Biochemist: The target is an archaeal SpoVT-AbrB domain-containing protein: MVGENISSVDTKGRVLIPQGLRDALSLKAGERVILELDTATKTIHLSPSHEKKLLRLQIMLDDKPGSLASAATSLAEMGVDLVNTHSHSSDRGEKAVWTVDCNPGKATVQDIKANLGKVWAKLLSAEWE

The starting design is a 92-residue minibinder: MKVRVRLGGHTLDLDFSDKVKEVEVEEGENSVYLRFFIDVKTNSAFTRVYIDVLVEIHKQLALAGIRDFDVYASEGRIDPRGYHVLNTLIEV

Predicted complex (target, then binder):
Amino acid sequence: MVGENISSVDTKGRVLIPQGLRDALSLKAGERVILELDTATKTIHLSPSHEKKLLRLQIMLDDKPGSLASAATSLAEMGVDLVNTHSHSSDRGEKAVWTVDCNPGKATVQDIKANLGKVWAKLLSAEWE
Amino acid sequence: MKVRVRLGGHTLDLDFSDKVKEVEVEEGENSVYLRFFIDVKTNSAFTRVYIDVLVEIHKQLALAGIRDFDVYASEGRIDPRGYHVLNTLIEV
Repeated sequence: MVGENISSVDTKGRVLIPQGLRDALSLKAGERVILELDTATKTIHLSPSHEKKLLRLQIMLDDKPGSLASAATSLAEMGVDLVNTHSHSSDRGEKAVWTVDCNPGKATVQDIKANLGKVWAKLLSAEWE
Repeated sequence: MKVRVRLGGHTLDLDFSDKVKEVEVEEGENSVYLRFFIDVKTNSAFTRVYIDVLVEIHKQLALAGIRDFDVYASEGRIDPRGYHVLNTLIEV
């Protein structure tokens, strides 16, 4: 039991979250937290991330117009919820890679691969992040 | 909600669903970052909303012949008190 939760900020700007607080929040080493400055009270609100691990997909798109739209529609129809995306415009004749971090819901990687194939997109990789 | 974005010298006016409470836009020389803030209690089925925006952006890039341009988009949440809840690790 910690009677006082005081920690110092070091020269690199780091602060130890006392173990009692980490246990109360079920925080483990390497896990993410959300930090939000409340300017009215001059406090930092720290909370565990409520988001589950995200599935990172790398998807090769066909070089035809509308390829992104078709792939995105396929994911949406499977109930895949996108959280972060990155895309790059590329030269004609060069296939683009679309990267998404998502919550796949009930869709499996096999479902995603099969349905993307129906719209001429290719799942290159799927890794939990 | 209407948001103006500059893409490689071109201006695009984007319309977002009423479910989007706030949008942050950061424009770089060859990139754009979009962060969509939706109510923290909203179901996760908003994928269609901002996928439509991403599709429109890439359509406009293609029509303009713009190459080597990076588009980043992420979802943010906003709680009932108006605080941003981000799904990103922040070092203090």

How does it sit?

Structural biologist: Every structure and binding outcome here is computed rather than measured. The binder's fifth strand, around Phe69 to Glu75, pairs backbone to backbone with the target strand from Val83 to Ser89. Its first helix, bearing Thr47, Ile51, Leu54, Val55 and His58, lies across that strand and the target helix from Leu68 to Ala76. This design is our initial baseline.

Biochemist: Is p.Leu61Tyr/p.Phe69Gln positive, negative or null for affinity?

Structural biologist: Strongly negative, the prediction says. Binder Leu61, in the helix, grazes target Ser89, and binder Phe69 bonds to that serine through its backbone. The mutant has no reliable placement. Glutamine has the same backbone, so disturbed side-chain packing is a plausible cause, from either change.

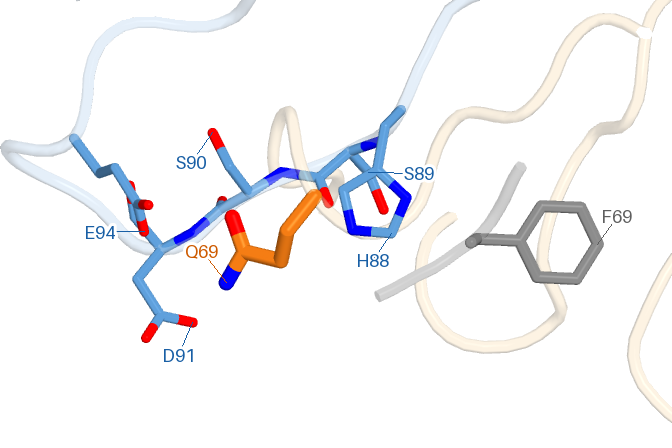
The p.Phe69Gln change overlaid on the baseline pose near target His88 to Asp91, with the old side chain gray, the new one orange and target residues blue. The close-ups each come from a single predicted structure, whose polar contacts are dashed; some don't hold up in repeat predictions, and the text doesn't count them.

Biochemist: Briefly, how does p.Arg48Leu/p.Leu89Glu alter binding?

Structural biologist: It erodes predicted binding. Binder position 48 only skims the target helix, before and after. In the binder's sixth strand, Leu89 rests against target Arg32, whereas glutamate finds no lasting partner as the pose shifts. An opposite charge nearby doesn't guarantee a salt bridge.

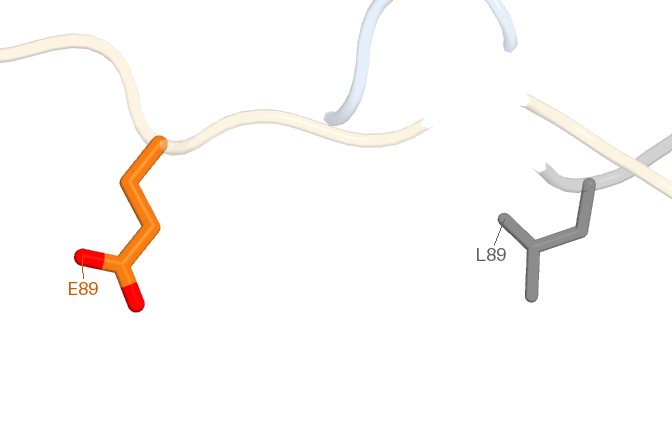
The p.Leu89Glu change, with the old binder overlaid on the new pose.

Biochemist: Does p.Ser44Glu/p.Thr47Leu strengthen or weaken the complex?

Structural biologist: It weakens the modelled complex greatly, leaving no trustworthy pose. Binder Thr47 hydrogen-bonds to target Asp81 and the backbone of Val80 and Leu82, which leucine's side chain cannot do. Binder Ser44 brushes Asp81, so glutamate there might also be repelled.

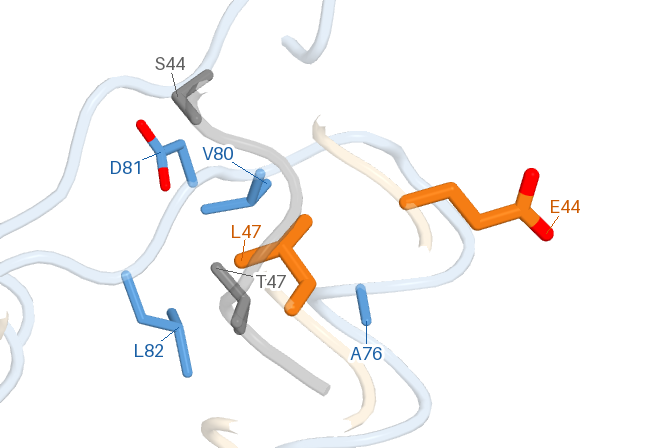
The p.Ser44Glu/p.Thr47Leu changes beside target Ala76, Val80, Asp81 and Leu82.

Biochemist: Can you tell me whether p.Arg48Ile/p.Val85Arg/p.Leu86Met loosens or tightens the grip?

Structural biologist: It is expected to loosen it. Binder Arg48 skims target Thr73 and Ala76, and binder Val85 and Leu86 skim target Ile34. No replacement holds a contact, the pose moves, and binder Phe69 loses a hydrogen bond to target Ser89. The individual effects can't be separated.

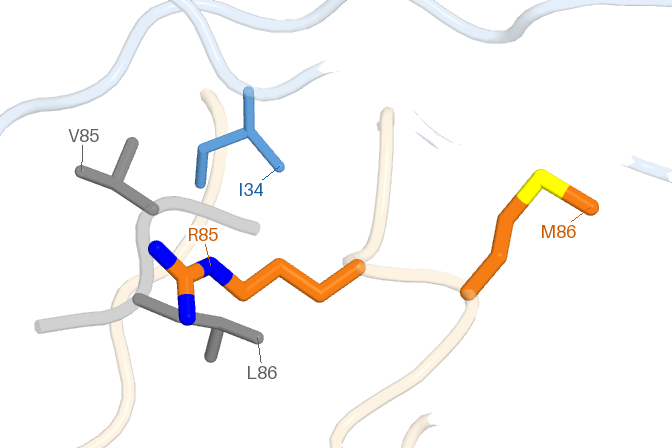
The p.Val85Arg/p.Leu86Met changes near target Ile34, with the old binder overlaid on the new pose.

Biochemist: How would you rate p.Phe69Leu/p.Val92Thr for affinity?

Structural biologist: Negative, by prediction, and the pose becomes uncertain. Binder Val92 has no regular target contact, which casts suspicion on binder Phe69, paired with target Ser89. Both leucine and glutamine there accompany a setback, so the ring may support the pairing, though neither change comes alone.

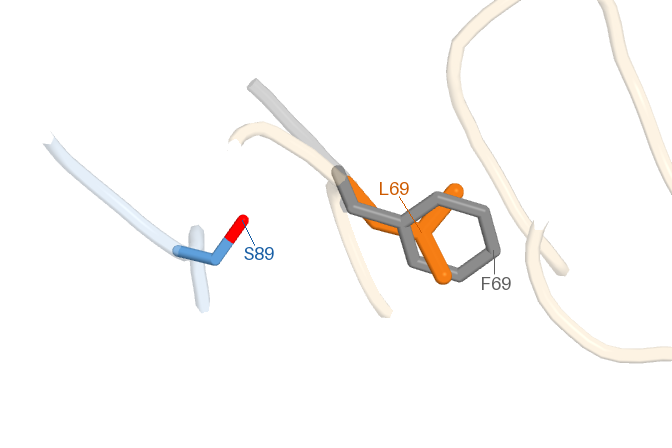
The p.Phe69Leu change overlaid on the baseline pose beside target Ser89.

Biochemist: What does p.Gly8Ala/p.Tyr33Phe do to binding?

Structural biologist: It boosts predicted binding and becomes the baseline. Neither binder position, in a loop and the fourth strand respectively, engages the target before or after. The pose adjusts and binder Ile90 gains contact with target Val33, but that explains little. An effect on the binder's own fold is possible.

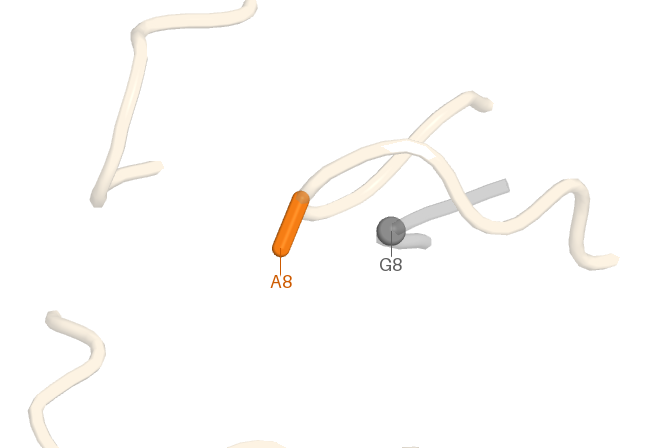
The p.Gly8Ala change in a binder loop.

Biochemist: Is the complex stronger or weaker with p.Leu61Gln/p.Ser74Gly?

Structural biologist: Much weaker in the prediction, with no dependable placement. Binder Ser74 hydrogen-bonds to target Asn84. Glycine removes that side chain and could make the pairing strand floppier, while glutamine puts a polar group in place of the helix's Leu61, near target Ser89. Either might be responsible.

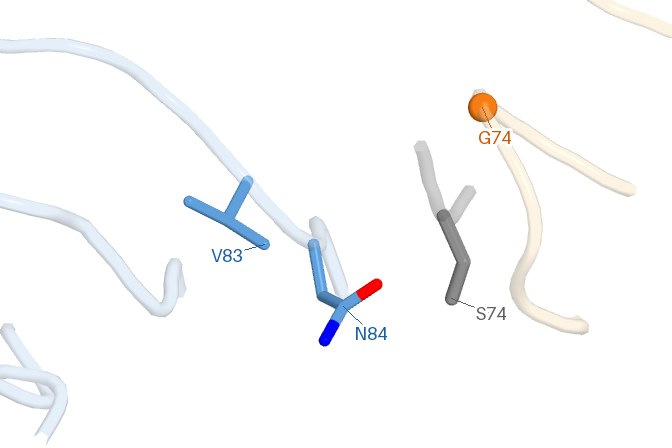
The p.Ser74Gly change beside target Val83 and Asn84.

Biochemist: Would p.Val71Gln/p.Ile90Leu weaken or strengthen the hold?

Structural biologist: It should weaken it sharply, since the model no longer settles on a pose. Binder Val71 pairs with target Ser87, and binder Ile90 leans on target Val33 and Leu35. Valine suits a strand better than glutamine does, but leucine's different shape at position 90 could matter too.

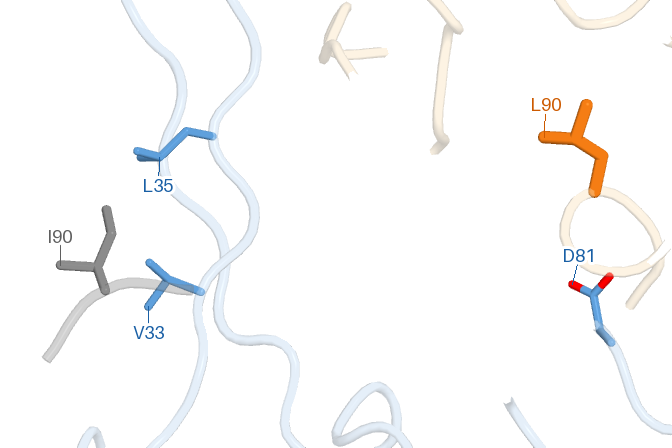
The p.Ile90Leu change overlaid on the baseline pose near target Val33, Leu35 and Asp81.

Biochemist: Positive, negative or null for p.Lys59Tyr/p.Val71Thr?

Structural biologist: Markedly negative for predicted affinity, with the placement in doubt. In the binder helix, Lys59 touches target Pro65, where a rigid ring may fit poorly. Threonine keeps the shape of binder Val71, opposite target Ser87, but swaps a methyl for a hydroxyl, which nonpolar surroundings would disfavor.

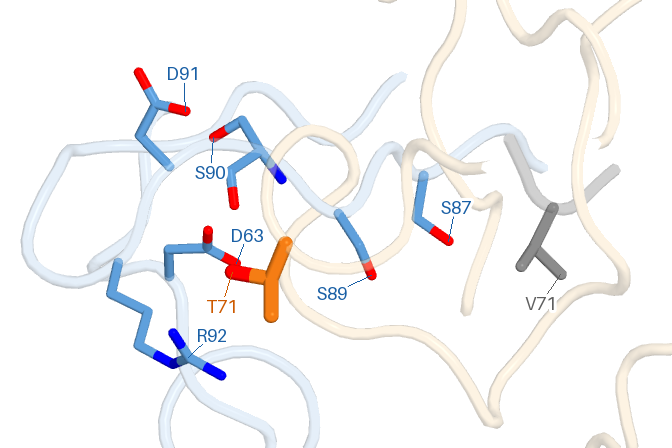
The p.Val71Thr change overlaid on the baseline pose near target Asp63, Ser87 and Ser89.

Biochemist: In short, how does binding respond to p.Asp70Gln/p.Leu89Gln/p.Ile90Glu?

Structural biologist: Computed binding falls. Binder Asp70 hydrogen-bonds to target His86 and His88; glutamine keeps the bond to His86 but merely touches His88. The polar replacements at 89 and 90 give up contacts with target Arg32, Val33 and Leu35. The pose also shifts, parting binder His58 from target Ser87.

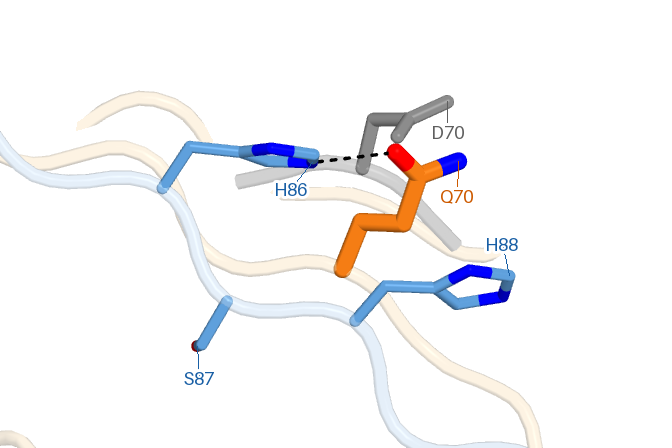
The p.Asp70Gln change beside target His86, Ser87 and His88.

Biochemist: Does p.Ile66Glu/p.Val71Ile/p.Tyr83Val make the complex firmer or weaker?

Structural biologist: Far weaker, as modelled, and no credible pose emerges. Of the binder's loop residues, Ile66 grazes target Ser89 and Tyr83 now has no persistent contact. Isoleucine adds just one carbon to binder Val71, opposite target Ser87. Larger and more polar residues there both accompany losses, suggesting a snug nonpolar space, though other changes always come along.

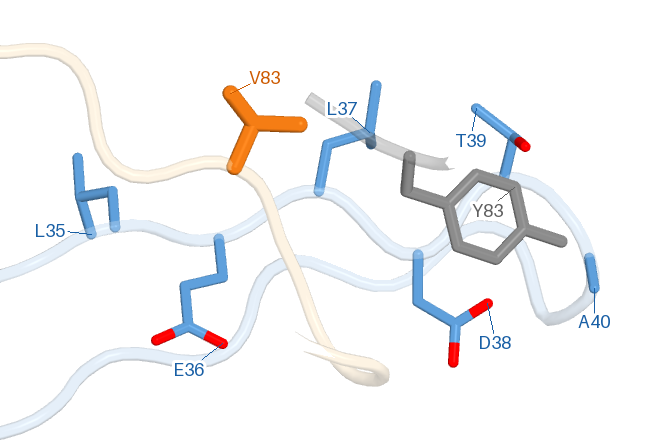
The p.Tyr83Val change overlaid on the baseline pose near target Leu35 to Ala40.

Biochemist: Which way does p.Ser44His/p.Ala73Leu/p.Val92Ile move the grip?

Structural biologist: It strengthens the predicted grip, and this mutant becomes the baseline. Binder Leu73 retains alanine's backbone pairing with target Thr85, while positions 44 and 92 lose their contacts with target Asp81 and Ala29. In the shifted pose, binder Tyr50 meets Thr85 and hydrogen-bonds to it. Leucine might help seat the helix, but no single change can claim the gain.

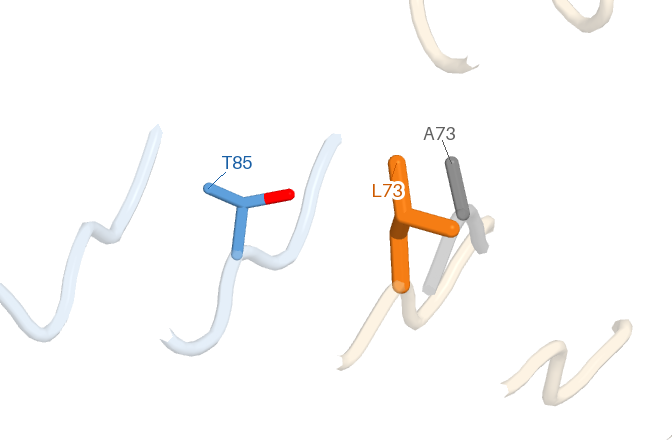
The p.Ala73Leu change beside target Thr85.

Biochemist: What is your affinity rating for p.Asp68Asn/p.Ile90Val?

Structural biologist: Negative, on the prediction. In the binder loop, Asp68 hydrogen-bonds to target His88. Asparagine loses that bond while keeping the backbone pairing with target Ser89, so the carboxylate may be useful. Binder position 90 is now clear of the target with either side chain. Binder Tyr50 also trades a bond to target Thr85 for backbone bonds nearby.

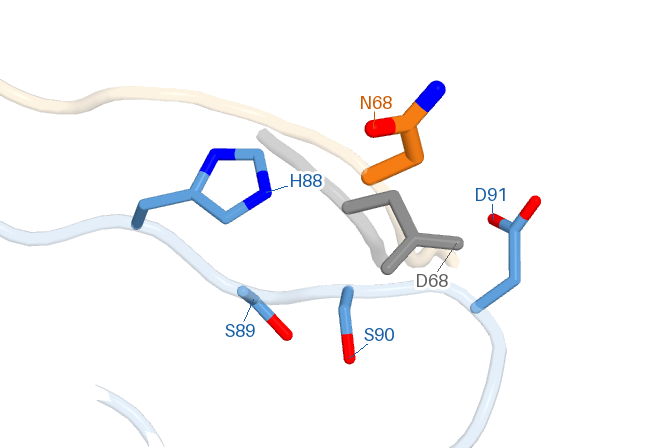
The p.Asp68Asn change near target His88 to Asp91, with the old binder overlaid on the new pose.

Biochemist: Sum up the effect of p.Leu61Thr/p.Ile90Lys on binding.

Structural biologist: It severely erodes predicted binding, and the pose is unresolved. Binder Leu61 only brushes target Ser89 and binder Ile90 has no stable partner, so the contacts don't explain it. Tyrosine, glutamine and threonine at 61 all accompany large losses, always with a second change; leucine may brace the binder itself.

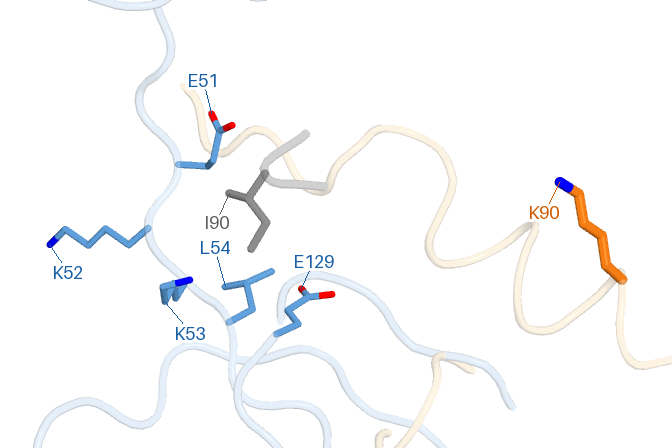
The p.Ile90Lys change overlaid on the baseline pose near target Glu51 to Leu54 and Glu129.

Biochemist: Does p.Arg48Gln/p.Glu91Asp strengthen the complex or weaken it?

Structural biologist: It weakens the computed complex. Binder Arg48 loses its faint touch on target Thr73, binder position 91 stays out of regular contact, and the pose shifts. Such small contact differences offer no clear explanation.

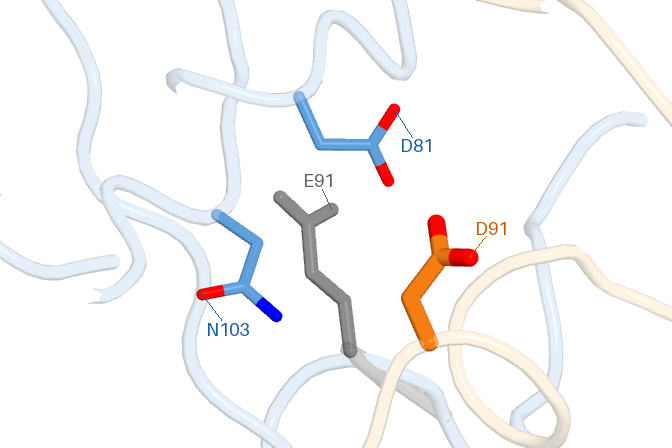
The p.Glu91Asp change near target Asp81 and Asn103, with the old binder overlaid on the new pose.

Biochemist: Tell me whether p.Asp70Asn/p.Val85Ser/p.Thr88Ser slackens or firms the hold.

Structural biologist: The predicted hold slackens considerably. Like glutamine, asparagine at binder position 70 keeps the hydrogen bond to target His86 and loses the one to His88, suggesting that the histidine pair prefers a carboxylate. The serines make no lasting target contact, like the residues they replace, but may destabilize the binder's sixth strand.

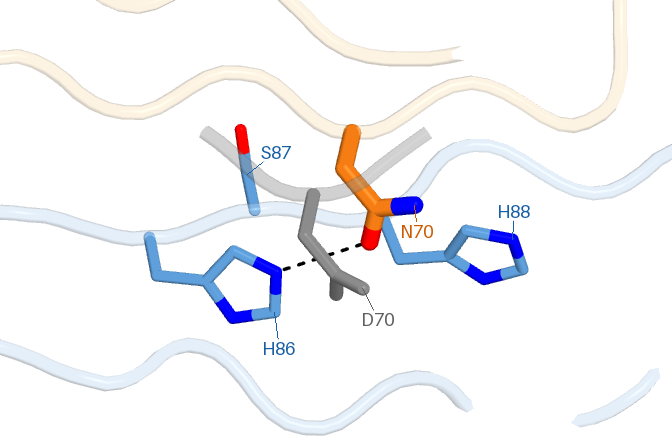
The p.Asp70Asn change beside target His86, Ser87 and His88.

Biochemist: Would you call p.Glu75Leu/p.Arg77Pro positive, negative or null?

Structural biologist: Strongly positive for predicted affinity, making it the new baseline. Binder Glu75 sits near the like charge of target Asp81. Leucine removes that pairing of charges while keeping both backbone bonding and side-chain contact with target Val83. Proline drops binder Arg77's slight contact with Asp81 and may stiffen its loop. As the pose shifts, binder Arg67 gains backbone bonds to target Ser89 and Ser90. Either change could contribute.

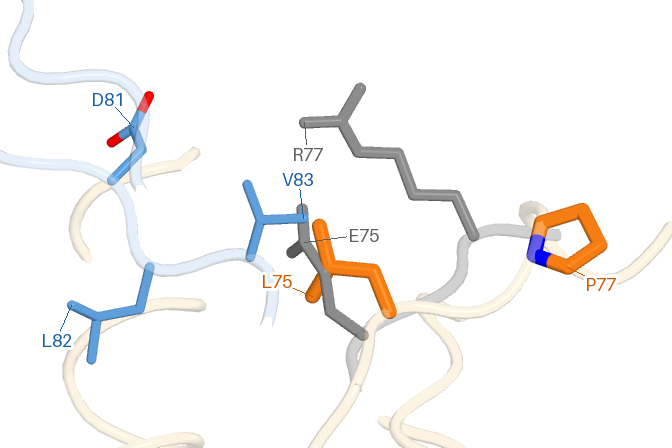
The p.Glu75Leu/p.Arg77Pro changes beside target Asp81, Leu82 and Val83.

Biochemist: And how does p.Ile51Phe/p.Leu75Gln affect binding?

Structural biologist: It greatly erodes predicted binding, despite added contacts. Binder Ile51 nestles against target Ala72; phenylalanine also reaches the target's Leu75, Ala76 and Leu82. Glutamine at binder position 75 keeps the Val83 contacts and adds a bond to target Leu82's backbone. Yet binder Thr47 leaves target Ala76, and binder Asp68 leaves target Asp91. The ring may crowd the helices, or glutamine may suit Val83 less well than leucine.

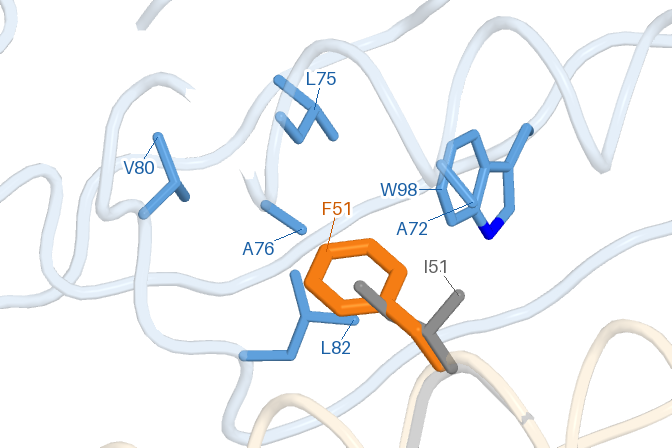
The p.Ile51Phe change near target Ala72, Leu75, Ala76 and Leu82, with the old binder overlaid on the new pose.

Biochemist: Which design comes out best overall?

Structural biologist: The one carrying p.Gly8Ala/p.Tyr33Phe/p.Ser44His/p.Ala73Leu/p.Glu75Leu/p.Arg77Pro/p.Val92Ile. Its interface is modelled with confidence, and its predicted binding is far better than the start's.

Its sequence is: MKVRVRLAGHTLDLDFSDKVKEVEVEEGENSVFLRFFIDVKTNHAFTRVYIDVLVEIHKQLALAGIRDFDVYLSLGPIDPRGYHVLNTLIEI

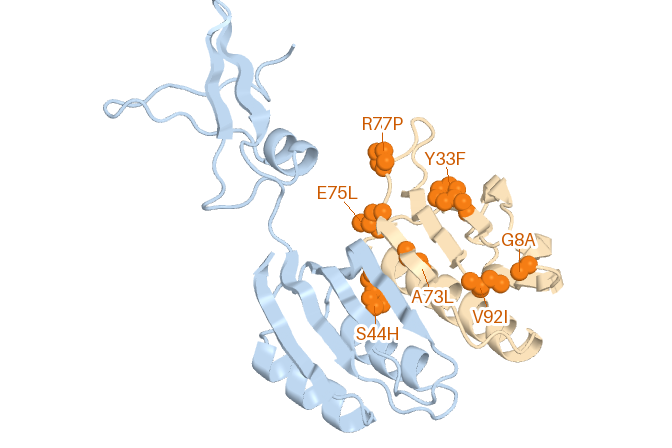
The whole final complex, with the target pale blue, the binder pale orange and side chains that differ from the start as orange spheres.

Biochemist: So what does this target want from a binder?

Structural biologist: The predictions favor a strand with a helix beside it. Binder Phe69, Val71, Leu73 and Leu75 pair through their backbones with target Ser89, Ser87, Thr85 and Val83, and all carry nonpolar side chains in the best design. Binder Asp70 supplies a carboxylate to target His86 and His88, and binder Arg67 forms a salt bridge with target Asp91.

In the binder helix, compact Thr47, Ile51 and Val55 meet target Ala76, Ala72 and Ala69, while Leu54 lies against target Leu68 and Trp98. Binder Tyr50 and His58 offer rings that hydrogen-bond to target Thr85 and Ser87.

The predictions disfavor acidic side chains near target Asp81, amides in place of binder Asp68 or Asp70, extra bulk at 51, and replacing Leu61, Phe69 or Val71. Because the changes come in combinations, each of those preferences remains an inference.